The target here is a DUF5615 domain-containing protein from Cytophagales, and the binder is a minibinder of 63 residues. Everything below, from the structures to the binding outcomes, is computed prediction; nothing has been measured.

Target sequence: MSALHFIVDTQLPPVLATYLRRKGFNATHTINYPSAQFLSDPEIRSIAIEENRIIITKDEDFSDYYWVKGTPPRVLQLTLGNIRNNDLVDLIESNLPQIVTLFEQGAGFVIFGRTELIAY

Starting binder sequence: RILPPRADRRLARRKVLAFARKHGPSSRGLRMIDAWVDDYGARVAVFQLRTGRTVTAVLLPPQ

Folding the sequences together gives this model.
Amino acid sequence: MSALHFIVDTQLPPVLATYLRRKGFNATHTINYPSAQFLSDPEIRSIAIEENRIIITKDEDFSDYYWVKGTPPRVLQLTLGNIRNNDLVDLIESNLPQIVTLFEQGAGFVIFGRTELIAY
Amino acid sequence: RILPPRADRRLARRKVLAFARKHGPSSRGLRMIDAWVDDYGARVAVFQLRTGRTVTAVLLPPQ
């Protein structure tokens, strides 16, 4: 039973949220909200808190907030560099079980790099 | 469970320390408390900070 919900940050492609929904997760992208790409970081954090969503981002600002204030919200930070949308989805697919397990075991912050996951 | 090779356990520690230096909490007193190779071939190591909090490193298998 996975109760993990996600919100995908503006800088990442909406297809990532579509993929997660196809895998059975409750996932949104900022484009799914009234202000869409104009949502500010505090607004995205508010949505994540209200809807109990893990923020998926490549932006260090959400991760910096985590280090100062903790959870909520929880954060999945991607440190993958430049990556094509199809390659991003493939990489998430290959590692999704491990990512899900880390959050289900209590992680508040997971860094997803090309060779490692680090969970706090 | 299978213990990861010593070189991988050292690499996992190095990855945790490198991140902690840049963005994370203090790594003073970092101690490895568990390690195994998971069902996907990833080498997992769990470390404990002096505060009692844990950090998990997962070294992904080569692509």

In its modelled pose, the starting design meets the target with its first helix, the loop after that helix, and its third strand. The strand runs alongside a target strand, with backbone hydrogen bonds from the binder's Thr56, Val58 and Leu60 to the target's Ala119, Leu117 and Thr115. Side chains fill in around that pairing: Leu60 sits among the target's Asn95, Thr115, Glu116 and Leu117, while Val55 lies against Tyr120. From the helix, Phe19 covers the target's Trp67, Phe109, Ile111 and Tyr120. Lys15 and Lys22 form salt bridges with Glu116 and Glu60. Pro25, in the loop, touches Trp67. Each variant below is compared with the parent sequence, meaning the best design so far, and an edit is kept only if the variant is predicted to do better.

Problem: How would lysine 15 to aspartate, threonine 54 to glutamine and leucine 60 to lysine, made together, change the binder's engagement with the target?

Solution: They are predicted to weaken engagement greatly, so the parent sequence stays as it is. On the helix, Lys15 gives up its salt bridge with the target's Glu116, and Asp15 finds no steady contact. On the third strand, residue 54 only grazes Ala119 and Tyr120 before and after. At the strand's end, Lys60 trades Leu60's greasy contacts for a hydrogen bond to Asn95 and contact with Gln98, and the whole pose shifts. A likely factor is the loss of nonpolar contact at 60, but the three edits can't be separated here.

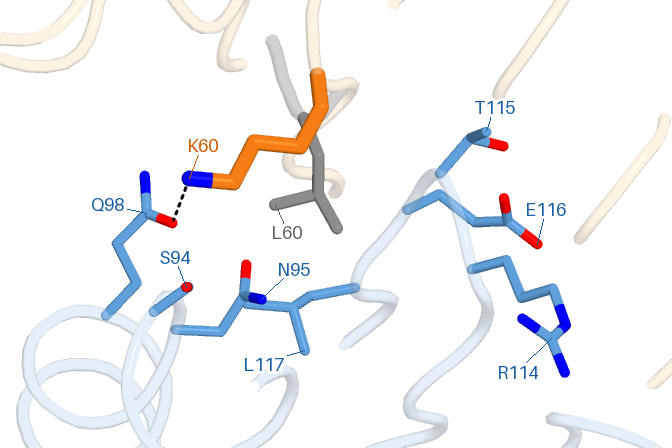
Leucine 60 to lysine, with the old side chain in gray, the new one in orange and the target's residues, including Asn95, Gln98, Thr115, Glu116 and Leu117, in blue. Only one of the repeated predictions is pictured each time, with dashes for its possible hydrogen bonds; a bond that most other predictions lack is treated as absent in the text.

Problem: Good or bad for binding: phenylalanine 19 to tyrosine, proline 25 to lysine and leucine 59 to tyrosine, as a set?

Solution: Bad, by a wide margin, in the prediction; none of the three is kept. Yet the modelled contacts look much the same. Tyr19, on the helix, still covers the target's Trp67, Phe109, Ile111 and Tyr120, and Lys25, in the loop, still rests against Trp67. On the third strand, Tyr59 even settles against Thr115, where Leu59 made only light contact. The contacts therefore don't explain the drop. One possibility is that the added polar and charged groups sit poorly in mostly greasy surroundings, but no single edit can be blamed.

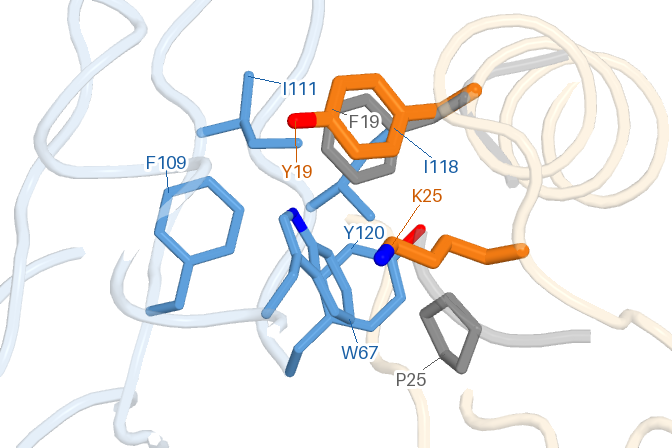
Phenylalanine 19 to tyrosine and proline 25 to lysine, near the target's Trp67, Phe109, Ile111 and Tyr120.

Problem: Characterise the effect of valine 55 to glutamate on binding to the target.

Solution: Strongly unfavourable: binding is predicted to suffer badly, and valine stays. Val55 is on the third strand, where its small nonpolar side chain lies against the target's Tyr120. With glutamate there, the model no longer settles on a trustworthy placement, so the new contacts can't be read. Because this edit was made alone, the loss belongs to it. The likely reason is that a negative charge is a poor substitute for a greasy side chain against an aromatic ring.

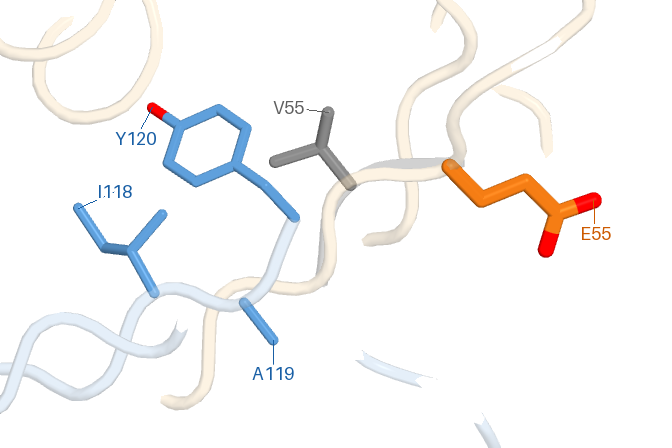
Valine 55 to glutamate, near the target's Ile118, Ala119 and Tyr120.

Problem: How would alanine 20 to glutamate change the binder's engagement with the target?

Solution: It is predicted to leave engagement about unchanged, and the parent sequence keeps its alanine. Ala20, on the helix, makes only slight contact with the target's Tyr120. Glu20 reaches that residue properly, with both a hydrogen bond and side-chain contact. Meanwhile the binder's Pro25 loses its touch on Trp67. The gain and the loss may roughly cancel, and a new hydrogen bond is no guarantee of tighter predicted binding.

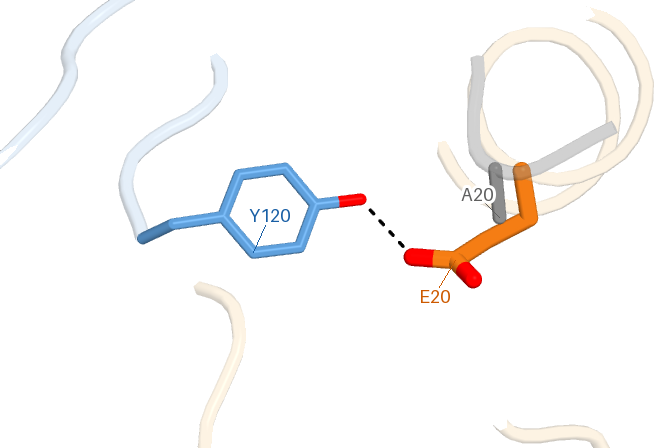
Alanine 20 to glutamate, beside the target's Tyr120.

Problem: Good or bad for binding: valine 16 to isoleucine, alanine 57 to leucine and leucine 60 to methionine, together?

Solution: Bad, according to the prediction, and the parent sequence is retained. The contact list actually grows. Leu57, on the third strand, now lies against the target's Glu116 and Ile118, and Met60 adds Phe112 and Arg114 to the neighbours Leu60 already had. The binder's His23 gains a hydrogen bond to Trp67 and contact with Ile111, while Leu49 reaches Tyr120. Only Ile16, on the helix, loses a little, its light touch on Tyr120. More contact doesn't mean better binding here; perhaps the larger side chains fit less comfortably, though the contacts can't show which one matters.

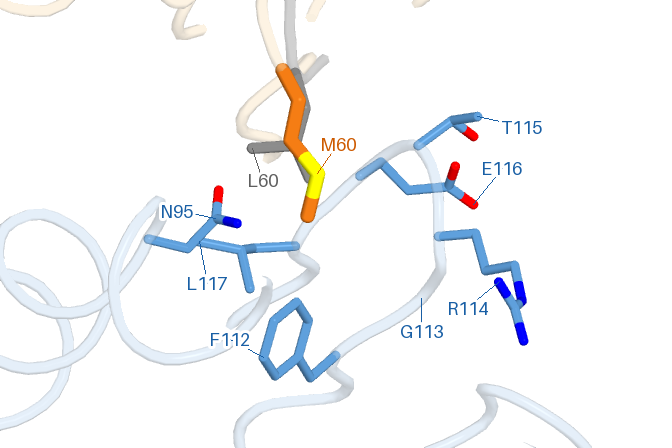
Leucine 60 to methionine, near the target's Asn95, Phe112, Arg114, Thr115, Glu116 and Leu117.

Problem: Characterise the effect of leucine 60 to threonine on binding to the target.

Solution: Unfavourable: binding is predicted to suffer, and leucine 60 stays. The backbone pairing with the target's Thr115 survives, and the threonine side chain adds a hydrogen bond to that residue's backbone. What disappears is the leucine's side-chain contact with Asn95, Thr115, Glu116 and Leu117. This is a single edit, so the cost can be placed at position 60. The probable reason is that threonine is smaller and more polar, and its extra hydrogen bond doesn't repay the lost nonpolar contact.

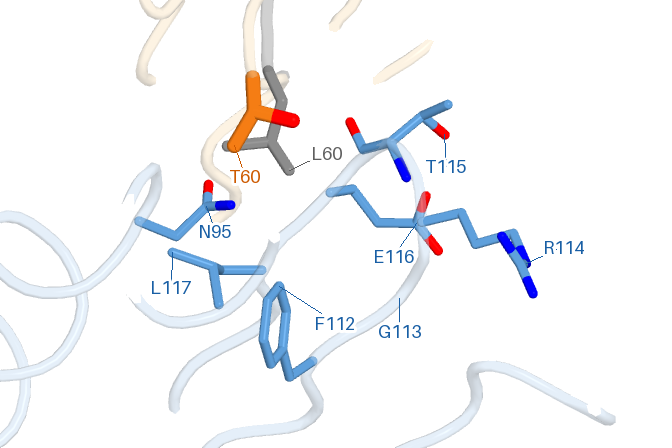
Leucine 60 to threonine, near the target's Asn95, Thr115, Glu116 and Leu117.

Problem: How would alanine 57 to asparagine change the binder's engagement with the target?

Solution: It is predicted to strengthen engagement, so asparagine 57 joins the parent sequence. The edit sits on the third strand, where Ala57 grazes the target's Leu117; Asn57 makes similarly light contact with Glu116, Leu117 and Ile118. Elsewhere, the binder's His23 gains a hydrogen bond to Trp67 and contact with Ile111, and Leu49 meets Tyr120. Those same distant gains appeared in the weaker variant carrying leucine 57, so they can't be the whole explanation. A polar side chain may simply suit the neighbourhood of Glu116.

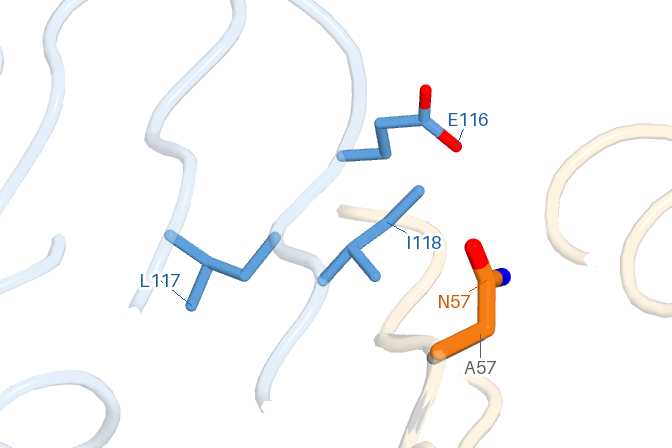
Alanine 57 to asparagine, near the target's Glu116, Leu117 and Ile118.

Problem: Good or bad for binding: leucine 59 to glutamine?

Solution: Bad, and by a large margin, in the prediction; leucine 59 remains. In the parent sequence this third-strand residue has only light contact with the target's Thr115 and Glu116, so it looks unimportant. Gln59 has no steady contact, the pose shifts, and the binder's Phe19 loses Trp67, Phe109 and Tyr120. Since leucine does so little at the interface directly, its value may lie in supporting the binder's own shape, which a polar glutamine would do less well. That remains a guess, because these contacts cover only the interface.

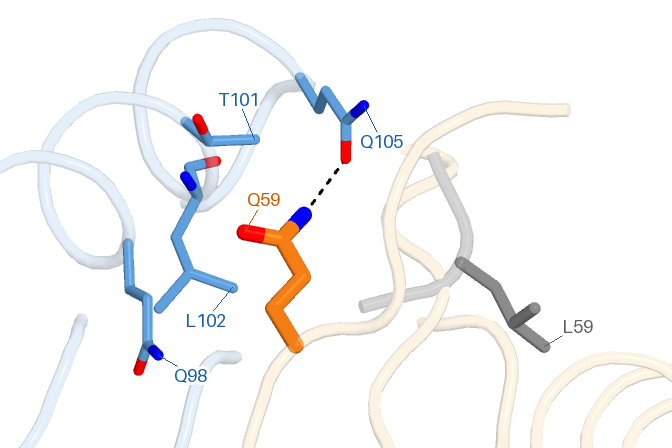
Leucine 59 to glutamine, with the old binder laid onto the new pose, near the target's Gln98, Thr101, Leu102 and Gln105.

Problem: Characterise the effect of proline 25 to leucine on binding to the target.

Solution: Favourable: binding is predicted to improve, and leucine 25 is carried forward alongside asparagine 57. The residue sits in the loop after the helix. Proline there touches the target's Trp67 and Tyr120, and leucine touches the same two. The binder's His23 loses its contact with Ile111, which would not suggest a gain. The contact list thus leaves the improvement largely unexplained, but leucine's larger nonpolar side chain plausibly suits two aromatic neighbours better.

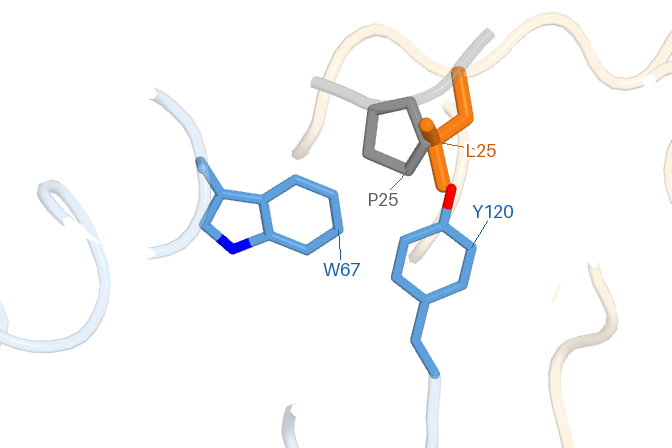
Proline 25 to leucine, near the target's Trp67 and Tyr120.

Problem: How would phenylalanine 19 to serine, methionine 32 to glutamate and asparagine 57 to alanine, made together, change the binder's engagement with the target?

Solution: They are predicted to strengthen engagement, and all three enter the parent sequence, which returns position 57 to its original alanine. On the helix, Phe19 gives up broad contact with the target's Trp67, Phe109, Ile111, Ile118 and Tyr120, and Ser19 keeps just a hydrogen bond to Tyr120. Residue 32, on the first strand, has no steady target contact either way. Asn57 loses a hydrogen bond to Glu116. In return, the backbone of Ala20 bonds to Tyr120, Asp38 bonds to Gln98, and Val58 reaches Gln98. His23 loses its hydrogen bond to Trp67, and Arg53 its contact with Tyr120. These new polar contacts may compensate for the lost aromatic one, but which edit helps is unknown.

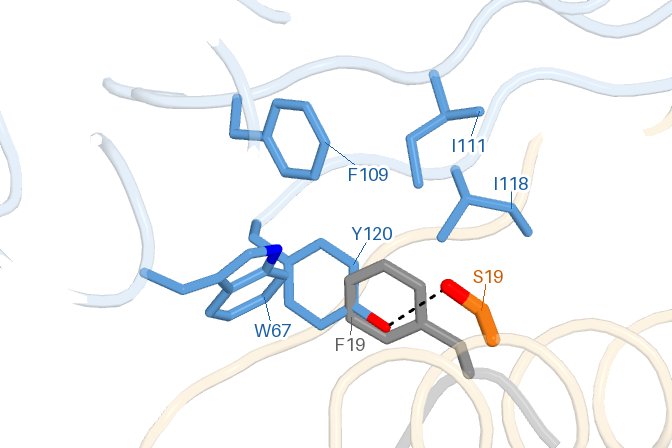
Phenylalanine 19 to serine, near the target's Trp67, Phe109, Ile111, Ile118 and Tyr120.

Problem: Good or bad for binding: aspartate 38 to asparagine?

Solution: Neither good nor bad, as far as the prediction can tell, and aspartate stays. The residue is on the binder's first strand, hydrogen-bonded to the target's Gln98, and asparagine keeps that bond. Val58 loses its contact with Gln98, at no evident cost. Glutamine is uncharged, so it probably has little preference between a charged partner and a neutral polar one.

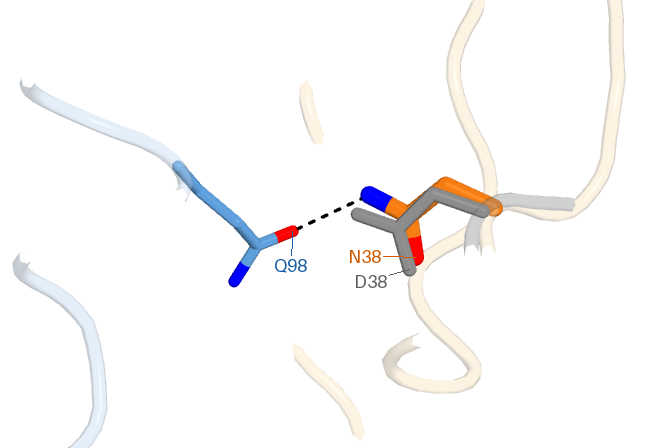
Aspartate 38 to asparagine, beside the target's Gln98.

Problem: Characterise the effect of valine 16 to threonine on binding to the target.

Solution: Neutral: predicted binding is about unaltered, and the parent sequence keeps valine. From the helix, both side chains only skim the target's Ile118 and Tyr120. The nearby Ser19 picks up contact with Ile118, without visible benefit. The two side chains are close in size, and with so little contact at stake, the added polarity of threonine probably has little to act on.

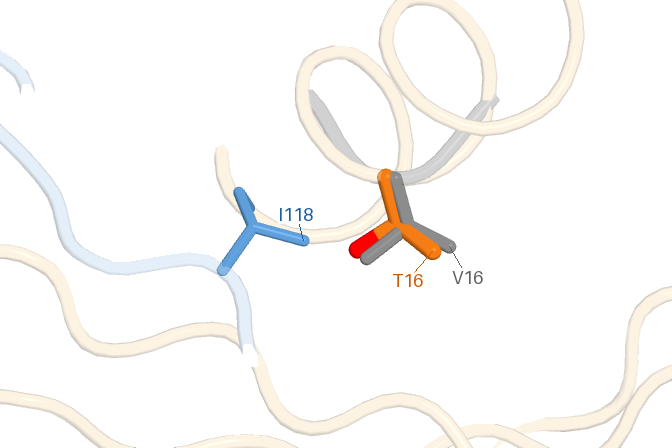
Valine 16 to threonine, near the target's Ile118.

Problem: How would alanine 20 to glutamate, lysine 22 to leucine and leucine 25 to valine, as a group, change the binder's engagement with the target?

Solution: They are predicted to weaken engagement, so none is adopted. Glu20 swaps a backbone hydrogen bond to the target's Tyr120 for a side-chain one, plus added contact. Leu22 loses the helix's salt bridge with Glu60 and finds nothing steady instead. In the loop, Val25 keeps Trp67 but lets go of Tyr120. Farther off, Asp38 and Val58 both lose Gln98. The shorter valine and the missing charge pair are both plausible causes, but this variant can't tell them apart.

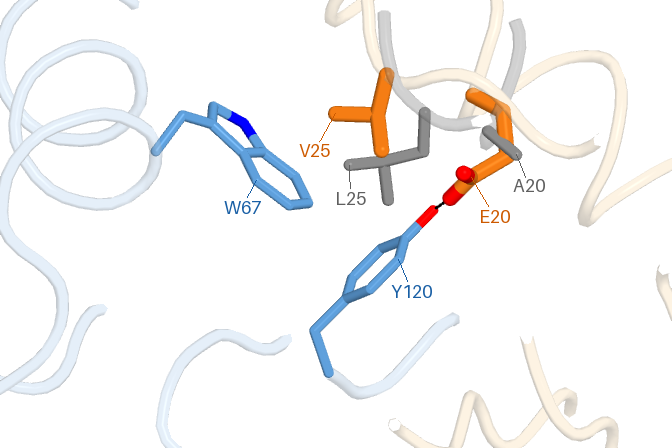
Leucine 25 to valine and alanine 20 to glutamate, near the target's Trp67 and Tyr120.

Problem: Good or bad for binding: glutamine 63 to asparagine?

Solution: Neither, in the prediction: binding stays about the same, and glutamine is retained. This is the binder's last residue, in a loop where Gln63 just brushes the target's Ser94. The shorter asparagine has no steady contact. So slight a touch probably contributes little, which would explain why losing it goes unnoticed.

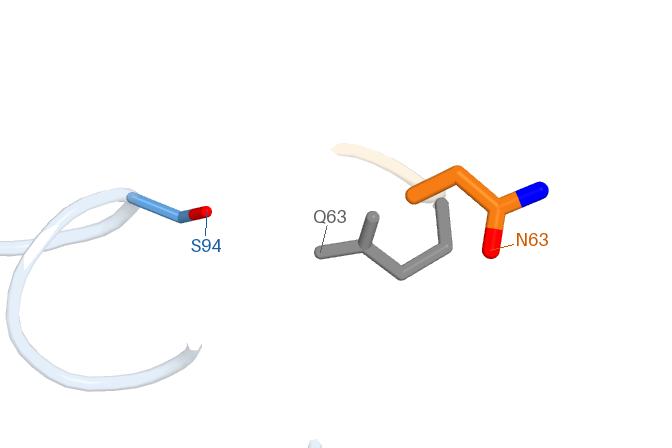
Glutamine 63 to asparagine, near the target's Ser94.

Problem: Characterise the effect of lysine 15 to glutamate on binding to the target.

Solution: Neutral: predicted binding is about unaltered, and lysine stays. That is surprising on paper. Lys15, on the helix, forms a salt bridge with the target's Glu116, whereas Glu15 places a like charge near it while still touching it. Repulsion ought to hurt, yet no clear penalty appears. Perhaps the charges are exposed enough to water for their interaction to count for little; the contacts alone don't settle it.

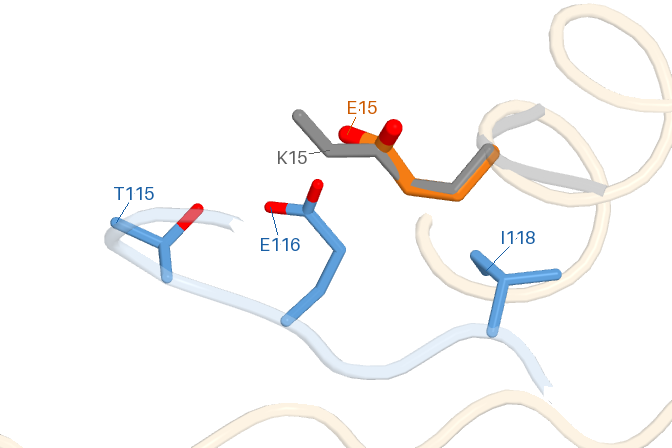
Lysine 15 to glutamate, near the target's Thr115, Glu116 and Ile118.

Problem: How would lysine 22 to glutamate change the binder's engagement with the target?

Solution: It is predicted to leave engagement about unchanged, and the parent sequence keeps lysine. This is another charge reversal on the helix: the salt bridge with the target's Glu60 goes, and two negative charges now sit close together. As at position 15, water may be muting the effect. The result also makes the lost salt bridge a less convincing explanation for the earlier group containing leucine 22, although leucine and glutamate are different replacements.

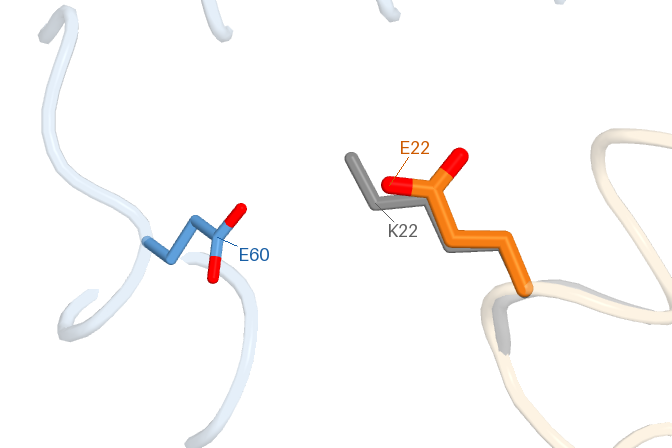
Lysine 22 to glutamate, beside the target's Glu60.

Problem: Good or bad for binding: valine 58 to isoleucine?

Solution: Neither good nor bad, by prediction, and valine remains. On the third strand, Ile58 keeps every contact Val58 has: the target's Gln98, Leu102 and Leu117, and the backbone hydrogen bond with Leu117. Asp38 loses its hydrogen bond to Gln98. The two side chains are both nonpolar and differ only slightly in size, which probably explains the even result.

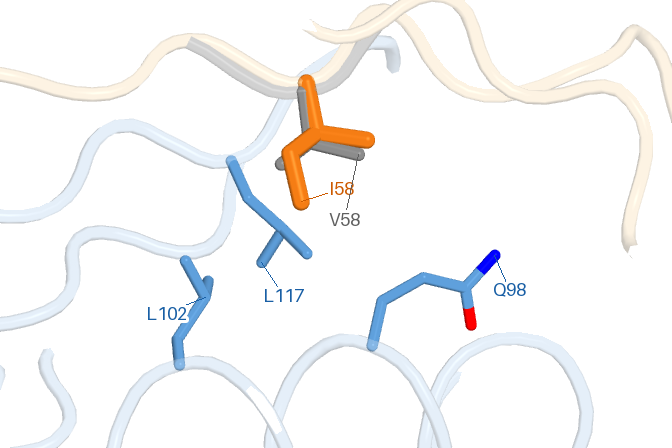
Valine 58 to isoleucine, near the target's Gln98, Leu102 and Leu117.

The best design overall is the parent sequence as it now stands. It differs from the start by phenylalanine 19 to serine, proline 25 to leucine and methionine 32 to glutamate, and is predicted to bind far better than the starting design.

Final binder sequence: RILPPRADRRLARRKVLASARKHGLSSRGLREIDAWVDDYGARVAVFQLRTGRTVTAVLLPPQ

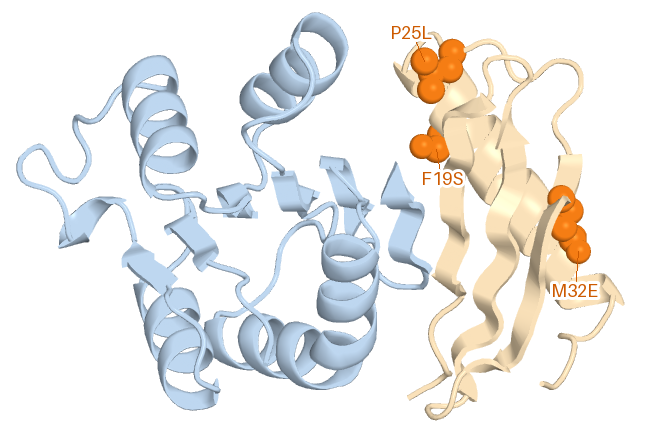
The whole final complex, with the target in pale blue, the binder in pale orange, and the side chains that differ from the start, at positions 19, 25 and 32, as orange spheres.

What does this target want from a binder? The predictions favor a third strand paired with the target's 115 to 119 stretch and carrying nonpolar side chains. Position 60 wants leucine: threonine alone costs binding, and groups containing lysine or methionine also do worse. Position 55 wants a small nonpolar side chain such as valine against Tyr120, and glutamate should be avoided. Position 59 wants leucine despite its light contact, since glutamine is very costly. Position 58 accepts valine or isoleucine.

In the loop, position 25 favors leucine over proline beside Trp67 and Tyr120; lysine and valine appear only in weaker groups, so their own effects are uncertain. On the helix, serine at 19 belongs to a successful group, but its share of the credit is unknown. Position 57 is also unsettled, as asparagine helps in one parent sequence and alanine returns in a better one.

The rim is forgiving. Lysines 15 and 22 tolerate a reversed charge, and positions 16, 38 and 63 accept the close substitutes tried. The predictions favor protecting the nonpolar strand first, and not judging an edit by the number of contacts it adds.